# Worked Variants of a Nanobody Against a SOSS B Homolog

The target is a SOSS complex subunit B homolog from Strongyloididae, possibly one domain of it; proteins of this family bind single-stranded DNA. The binder is a nanobody, and both chains are numbered sequentially. Structures and binding effects alike are computed estimates, and only experiments could confirm them.

Target sequence: MVNGDNKVASLHSMKIIPIASLVPQMPAVNLEFMVLEKGEIQTAANRRIFVVVKIADKTGSCQLTIWNEFAEFVRIGDICRLADGIVQVYKGKLGVVCGKNSKIMKFGEFFLNISEVPDVSTYKEEYRQYGKEISNL

Starting design: EVQLVESGGGLVQPGGSLRLSCAASGRILDNWELGWFRQAPGQEREFVALISWAEDNTDYSDSAKGRFTISRDNAKNTVYLQMNSLKPEDTGVYFCAALFEYLPDFVYWGQGTQVTVSS

Predicted structure:
């Protein structure tokens, strides 16, 4: 069902960021991608469910962690658009989060050229400085 | 770096009340959640209650709903668990925990405080 406000028009003006251009400390990002791999849905210590997926566009691939209601929504092969994704570094790996203020939408039957390389979620020692890691010691 | 210290545990009769405190030393970030877990002897640690540090979002286990209330005082870096209508099955060690939002495997634990509910 189409809602009656003007938000539909603003979706056409989203500025999509190439996956290969993702770097630490970026503000919220909008992505367009194909879902290549989907892990098992898991339950975190705070009882929220999540899933880690591998996504790609024509420039590269990365990890996307999808929380809560959208975790079951996404399937391998889906072509999606993510609005207001959170760029996050954890243990030296960059990824994107679909959190409570994010929105993920499925496209129809668009073709999307993709590249699995570069994988921007590969561990980088220099990225550890950007993770808000808390010592367990 | 954050340290969590629980207090307020003790011996209480069934139907009684107890208030636990968890004082955090160090900086607590807006995207943290703090909460309470408990563990009875021979059992796995189980979730009790959770509160967002920056928002008024709370979550409770089924056994805690209606009887327990989690709250926070950001100025004192402290989280509380008010436990009412206590039952013997509430007996256990209560741990304070801090969790980063959206980091599912990173949990910071306190040392725990014993709560015993018996006649």
């Amino acid at each position: 069902m189409v809602n009656g406000d003007n938000k539909v028009a603003s979706l056409h003006s989203m500025k999509i960021i190439p996956i290969a251009s993702l770097v630490p400390q970026m503000p919220a990002v909008n992505l367009e991608f194909m879902v290549l791999e989907k892990g098992e849905i898991q339950t975190a210590a705070n009882r929220r469910i999540f899933v880690v997926v591998k996504i790609a566009d024509k420039t590269g691939s990365c990890q996307l962690t999808i929380w809560n209601e959208f975790a079951e929504f996404v399937r391998i092969g889906d072509i999606c658009r993510l609005a207001d994704g959170i760029v996050q570094v954890y243990k030296g790996k960059l990824g994107v989060v679909c959190g409570k203020n994010s929105k993920i939408m499925k496209f129809g039957e668009f073709f999307l050229n993709i590249s699995e390389v570069p994988d921007v979620s590969t561990y980088k020692e220099e990225y550890r400085q950007y993770g808000k890691e808390i010592s367990n010691l | 770096e954050v340290q969590l210290v629980e207090s307020g545990g003790g011996l209480v009769q069934p139907g009684g009340s107890l208030r636990l405190s968890c004082a955090a030393s160090g900086r607590i970030l807006d995207n943290w959640e703090l909460g309470w877990f408990r563990q009875a002897p021979g059992q796995e640690r189980e979730f009790v209650a959770l509160i967002s540090w920056a928002e008024d979002n709370t979550d409770y286990s089924d056994s805690a709903k209606g009887r327990f209330t989690i709250s926070r005082d950001n100025a004192k870096n402290t989280v509380y668990l008010q436990m009412n209508s206590l039952k013997p099955e509430d007996t256990g060690v209560y741990f304070c925990a801090a969790l980063f939002e959206y980091l599912p495997d990173f949990v910071y634990w306190g040392q725990g405080t014993q709560v015993t509910v018996s006649s």

In the starting model, the binder's CDR3 does much of the work. Its Y102 packs on target W67, I86, V97 and G99, and its side chain H-bonds to the backbone of target K100. Beside it, binder L103 packs on target Y90, P104 on F50, L99 on N46 and F100 on K132.

Charge and polarity matter at the other edge. Binder E33 in CDR1 H-bonds to target N46 and forms a salt bridge with R48, while binder D59 in CDR2 pairs with R47. Binder F47 packs on R47, L50 packs on N46, and the backbone of Y60 H-bonds to R47. This design is the first template; each variant is compared with the template of the moment.

## 1. D59M/L99F

Q: Binder D59 forms a salt bridge with target R47, and binder L99 packs on target N46. Does D59M/L99F weaken or strengthen the predicted grip?

A: Neither; the predicted grip is essentially unchanged, and the template stays. M59 still packs on R47 but has no charge to pair with it, while F99 reaches A45 as well as N46. Elsewhere, binder L29 gains packing on N136 and Y60 loses its backbone H-bond to R47. The gains and losses may roughly cancel.

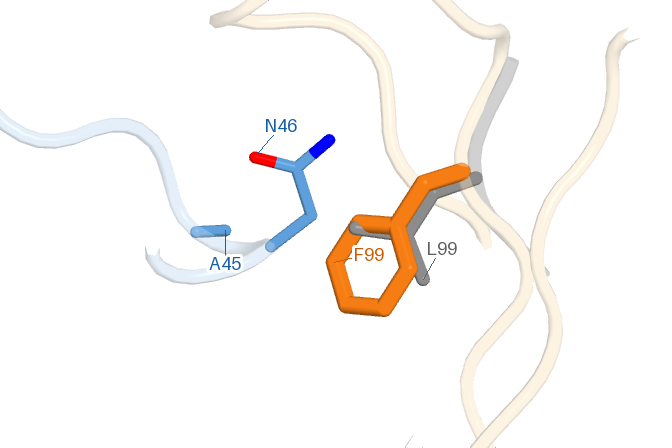
L99F beside target A45 and N46, with the old side chain gray, the new one orange and the target's residues blue. Only one of the repeated predictions is pictured each time, with dashes for its possible hydrogen bonds; a bond that most other predictions lack is treated as absent in the text.

## 2. L103A/D105S

Q: Binder L103 packs on target Y90, and D105 lies only lightly against Y90 and K91. If the template acquires L103A/D105S, which way does predicted binding move?

A: Downward, most likely, so the template stays. The model finds no reliable placement for the variant, so its new contacts cannot be read. Alanine offers Y90 much less hydrophobic surface than leucine, which may contribute, but the two mutations are not separated.

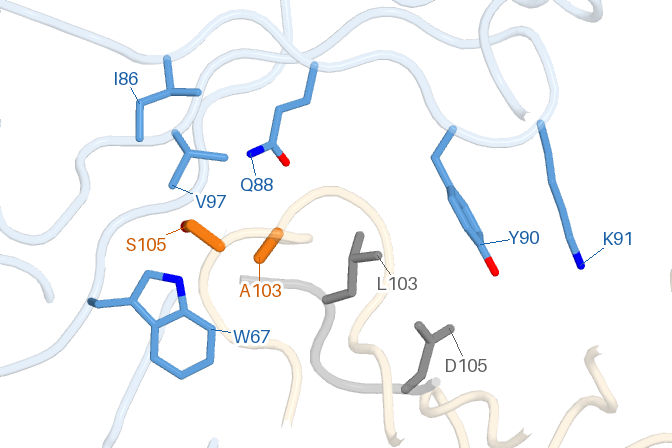
L103A and D105S, with target W67, I86, Q88, Y90, K91 and V97.

## 3. Y102D/D105G/F106Y

Q: Binder Y102 packs on target W67, I86, V97 and G99, and its side chain H-bonds to K100's backbone. D105 and F106 make only light contacts, the latter with I134. Is Y102D/D105G/F106Y likely to harm binding?

A: Yes, it is predicted to be harmful, and the template stays. The variant's placement is too uncertain to assign contacts. A likely factor is Y102D, which replaces a large aromatic ring with a small, charged side chain in a largely hydrophobic setting.

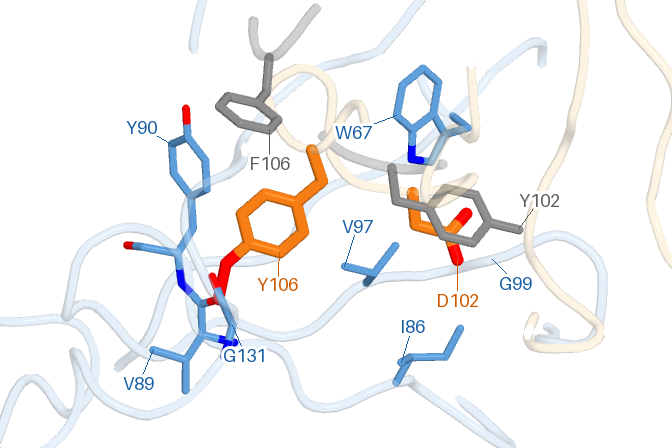
Y102D and F106Y, with target W67, I86, V89, Y90, V97, G99 and G131.

## 4. E33T/L99I/P104N/F106W

Q: Binder E33 bonds to target N46 and pairs with R48, L99 packs on N46, P104 packs on F50, and F106 grazes I134. Does E33T/L99I/P104N/F106W weaken or strengthen the grip?

A: It weakens it, by prediction, and the template is kept. No dependable pose emerges to show what the new residues touch. Asparagine is more polar than proline and may suit aromatic F50 less well, but four mutations share this result.

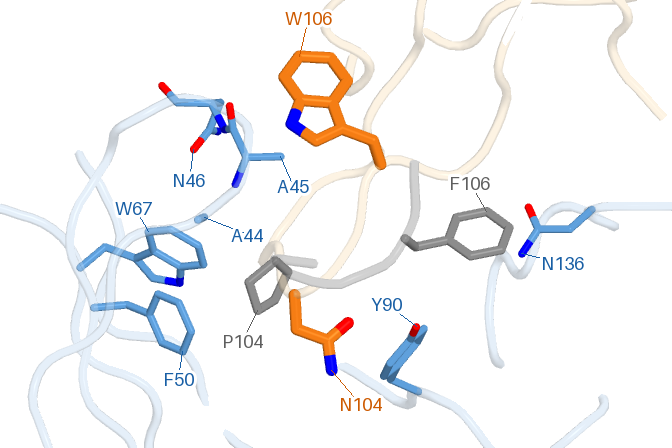
P104N and F106W laid onto the earlier design's pose, with target A44, A45, N46, F50, W67, Y90 and N136.

## 5. W32F/D105G/F106L

Q: Binder W32 has no steady target contact, D105 touches Y90 and K91 lightly, and F106 does the same with I134. In a hypothetical where the template acquires W32F/D105G/F106L, where would binding go?

A: Downward, most likely, and the template is unchanged. The modelled placement is again unreliable. The old residues contribute so little here that their contacts do not explain the predicted loss.

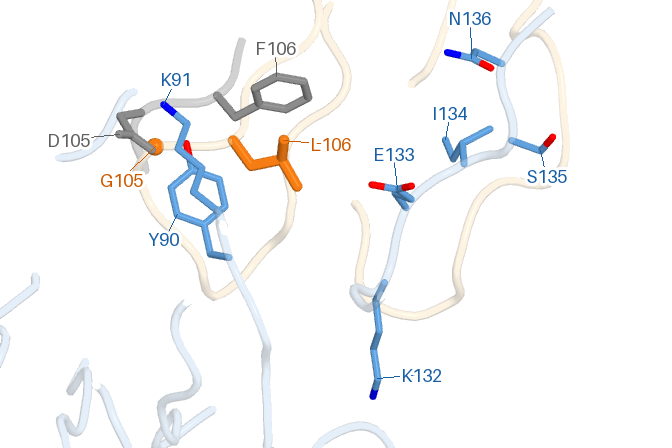
F106L and D105G, with target Y90, K91, K132, E133, I134, S135 and N136.

## 6. P104D/Y108M

Q: Binder P104 packs on target F50, and Y108 brushes S135. Is P104D/Y108M likely to be harmful to binding?

A: Yes, likely harmful according to the prediction; the template remains. The variant's contacts cannot be assigned with confidence. Aspartate brings a negative charge to a position facing an aromatic residue, a plausible cost, though Y108M may also matter.

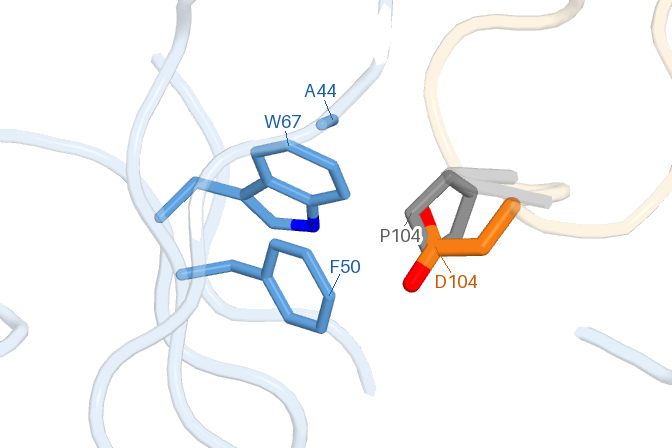
P104D laid onto the earlier design's pose, with target A44, F50 and W67.

## 7. E33Q/V107E

Q: Binder E33 H-bonds to target N46 and forms a salt bridge with R48, while V107 lightly touches N136. Does E33Q/V107E weaken or strengthen the grip?

A: It strengthens it, and the predicted gain is large: both mutations enter the template. Q33 keeps the N46 H-bond but gives up the salt bridge, and E107 has no steady contact. The whole pose shifts. Binder V2 now packs on I134, F37 on A45, and F100 on Q88 instead of K132, while Y102 leaves W67. These contacts do not fully explain so large a gain, nor show which mutation drives it.

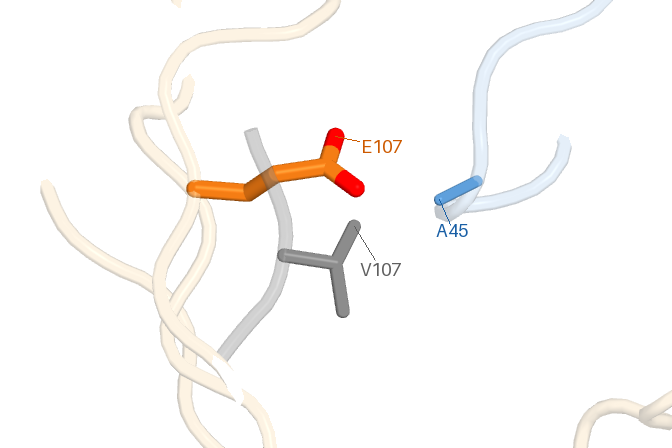
V107E, with target A45.

## 8. L29M/F106N

Q: In the new template, binder L29 packs on target E133, and F106 packs on Y90, G131 and E133. If it acquires L29M/F106N, which direction would binding move?

A: Downward, most likely, and by a large predicted margin; the template stays. No trustworthy placement is available for either new residue. Asparagine is smaller and more polar than phenylalanine, so it probably covers Y90 less well. The role of L29M is unclear.

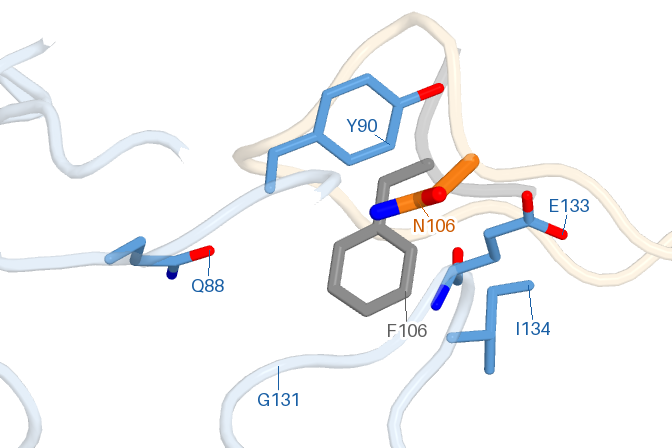
F106N, with target Q88, Y90, G131, E133 and I134.

## 9. L29G/W32F/D105G

Q: Binder L29 packs on target E133, W32 packs on E133 and I134, and D105 makes a backbone H-bond to Y90. Is L29G/W32F/D105G likely to be harmful?

A: No, it is predicted to be beneficial, and all three mutations join the template. G29 only grazes E133 and I134, F32 keeps W32's packing, and G105 keeps the backbone H-bond. Nearby, binder E101 gains a salt bridge with R48, L103 reaches V97 and P104 reaches T65. These added contacts may account for the gain, though no single mutation can claim it.

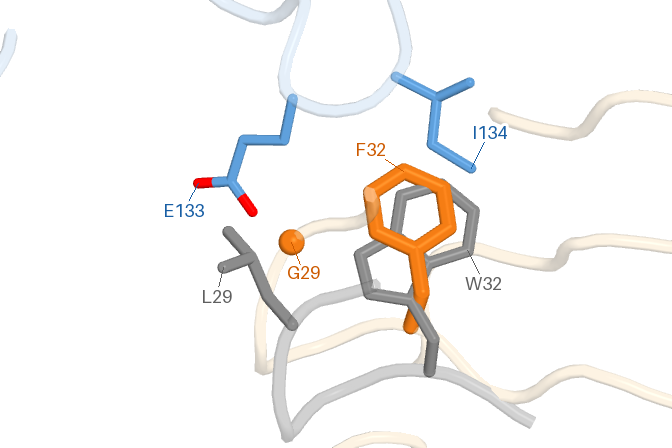
W32F and L29G, with target E133 and I134.

## 10. G105R/F106W

Q: Binder G105 makes a backbone H-bond to target Y90, and F106 packs on Y90 and G131. Does G105R/F106W weaken or strengthen the grip?

A: It weakens it in the prediction, so the template is retained. R105 only skims Q42, F50 and Y90, without the backbone H-bond. W106 keeps the old packing and adds Q88. Losing that bond may outweigh the tryptophan's extra contact.

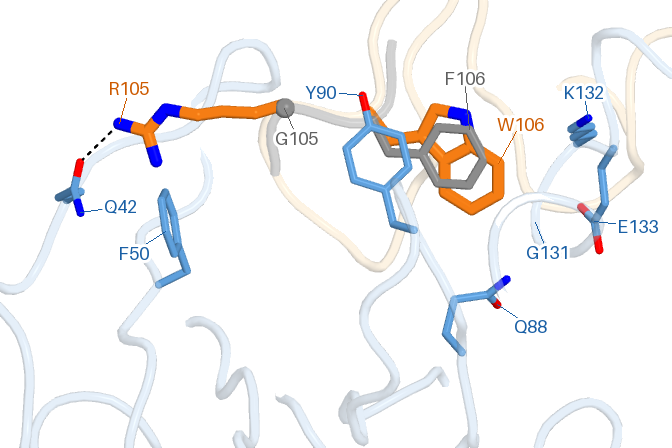
F106W and G105R, with target Q42, F50, Q88, Y90, G131, K132 and E133.

## 11. F32K/E101L/F106L

Q: Binder F32 packs on target E133 and I134, E101 forms a salt bridge with R48, and F106 packs on Y90 and G131. Suppose the template acquires F32K/E101L/F106L: where does binding go?

A: Downward, most likely, with a large predicted loss; the template stands. The model gives no secure view of the new contacts. F32K puts a charged side chain where an aromatic one met hydrophobic I134, which may hurt, but the other two changes are not isolated.

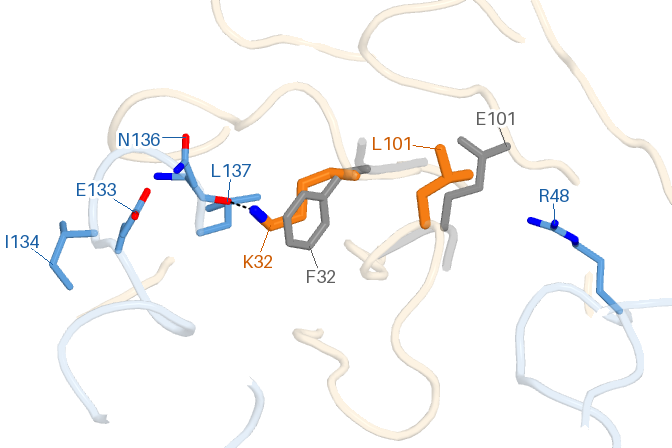
E101L and F32K, with target R48, E133, I134, N136 and L137.

## 12. F100H/L103V/F106R

Q: Binder F100 packs on target Q88, L103 on Y90 and V97, and F106 on Y90 and G131. Is F100H/L103V/F106R likely to be harmful?

A: No, likely neutral by prediction, and the template does not change. H100 meets Q88 only lightly, and V103 trades V97 for Q88. R106 keeps F106's packing, and its side chain adds H-bonds to the backbone of G131 and E133. Meanwhile V2 loses S135, F32 loses E133, and E101 loses its salt bridge with R48. The new H-bonds may offset these losses.

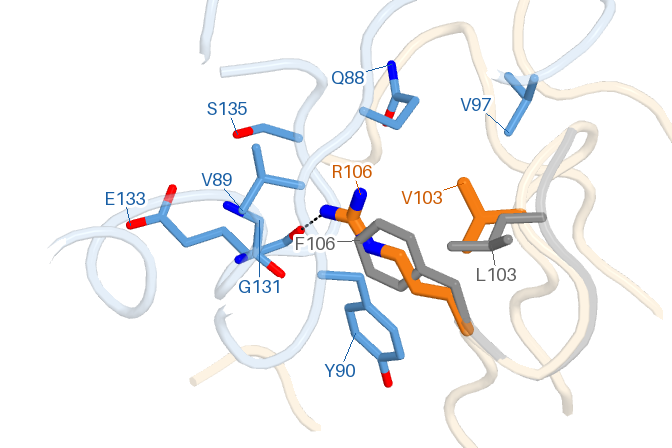
F106R and L103V, with target Q88, V89, Y90, V97, G131, E133 and S135.

## 13. S52E/L99I/E101M/F106R

Q: Binder S52 has no steady contact, L99 packs on target A45 and N46, E101 pairs with R48, and F106 packs on Y90 and G131. Does S52E/L99I/E101M/F106R weaken or strengthen the grip?

A: It strengthens it, by prediction, and all four mutations are carried forward. E52 forms a salt bridge with K100. I99 keeps A45, and M101 makes a backbone H-bond to R48. R106 packs on Y90, and its side chain H-bonds to Q88 and to the backbone of E133, S135 and L137. CDR1 also gains backbone H-bonds, from G29 to I134 and from D30 to N136, while L4 packs on I134. V2 loses S135 and F32 loses E133. The new charge pair and H-bonds probably help, but their shares are unknown.

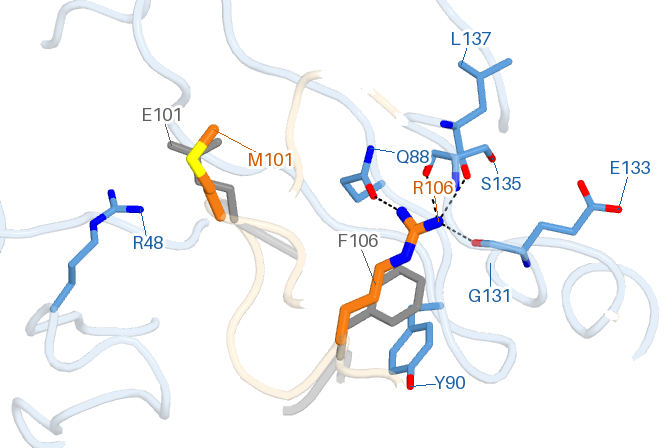
F106R and E101M, with target R48, Q88, Y90, G131, E133, S135 and L137.

## 14. F32Y/L103M/P104L/Y108R

Q: Binder F32 packs on target I134 and S135, L103 on Y90 and V97, and P104 on F50, T65 and W67. Y108 packs on I134, and its side chain H-bonds to the backbone of G131 and E133. Where would F32Y/L103M/P104L/Y108R move binding?

A: Downward, most likely, and far; the template holds. The variant has no dependable pose. Y108R replaces an aromatic ring with a charged chain beside I134, a possible cost, but four well-used positions change together.

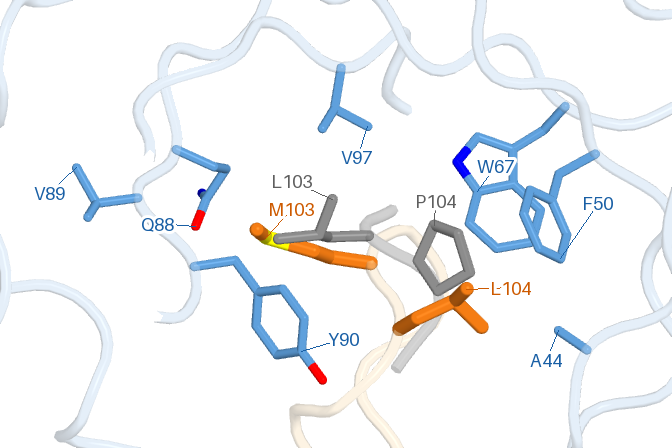
L103M and P104L, with target A44, F50, W67, Q88, V89, Y90 and V97.

## 15. N31D/L103V/R106L

Q: Binder N31 packs on target N136 and makes a backbone H-bond to it, L103 packs on Y90 and V97, and R106 has the contacts described in variant 13. Is N31D/L103V/R106L likely to be harmful?

A: Yes, likely very harmful by prediction, and the template stays. D31 has no steady contact, V103 packs on Q88 and Y90, and L106 keeps only Y90. L4, I28 and G29 also lose their contacts with I134. Leucine's side chain cannot form H-bonds, so losing R106's network is a likely factor, alongside the loosening of CDR1.

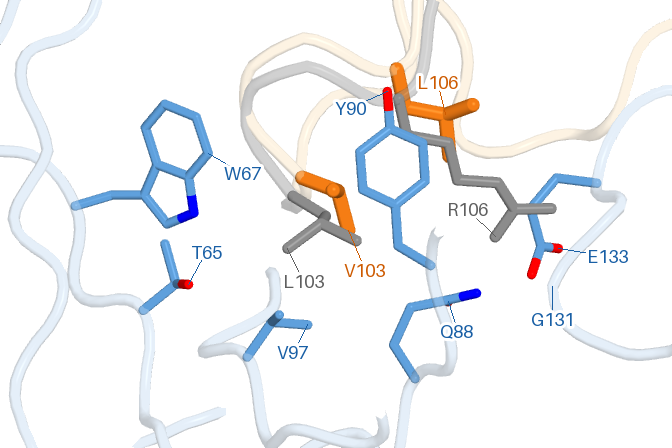
R106L and L103V, with target T65, W67, Q88, Y90, V97, G131 and E133.

## 16. I28T/F32Q/Y102K

Q: Binder I28 packs on target I134, and F32 on I134 and S135. Y102 packs on I86, V97, C98, G99 and K100, with a backbone H-bond to W67. Does I28T/F32Q/Y102K weaken or strengthen the grip?

A: It weakens it, with a large predicted loss, and the template is unchanged. The new contacts cannot be resolved. Like Y102D, Y102K removes the aromatic ring and adds charge, which probably suits this site poorly. I28T and F32Q also make the side chains facing I134 more polar.

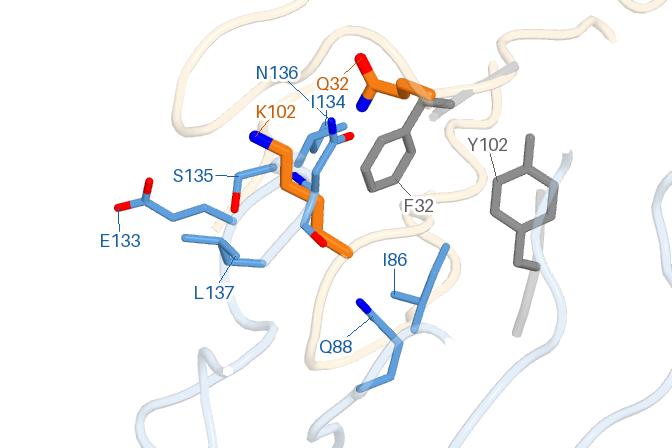
Y102K and F32Q laid onto the earlier design's pose, with target I86, Q88, E133, I134, S135, N136 and L137.

## The overall best

The best design is the template established by variant 13. It is predicted to bind far better than the starting design.

Final design: EVQLVESGGGLVQPGGSLRLSCAASGRIGDNFQLGWFRQAPGQEREFVALIEWAEDNTDYSDSAKGRFTISRDNAKNTVYLQMNSLKPEDTGVYFCAAIFMYLPGREYWGQGTQVTVSS

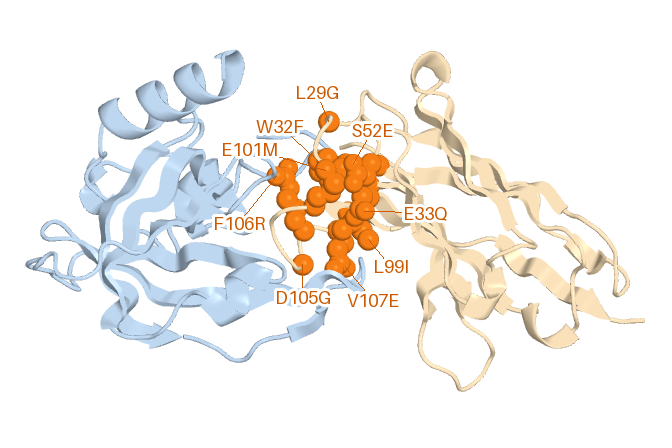
The whole final complex, with the target pale blue, the binder pale orange, and side chains that differ from the start shown as orange spheres.

## What this target wants from a binder

The predictions favor an aromatic residue at binder 102, packed around target I86, V97 and G99. Both charged replacements fall in predicted binding, though always with other mutations. Next to it, leucine at 103 and proline at 104 suit Y90, V97, F50, T65 and W67. Alanine at 103 appears in a losing variant; valine appears in one neutral and one losing variant. Every replacement tried at 104 loses, but never alone.

At 106, a long side chain that can both pack on Y90 and form H-bonds looks useful. Arginine appears in a neutral and a winning variant, while asparagine and leucine appear only in losing ones. At 105, glycine preserves the backbone H-bond to Y90, but its results depend on its companions.

Around target I134, the predictions favor hydrophobic residues at binder 28 and 32, with N31 holding N136. At the basic edge, acidic residues at 52, 55 and 59 can pair with K100 and R47. Not every charge is needed: glutamine at 33 keeps N46 without the R48 salt bridge, and methionine at 101 sits in the best design.

The main things to avoid are charge at 102, polar replacements at 104, and changing several anchoring residues at once. Since most mutations were tested together, these are leanings to test one at a time, not settled rules.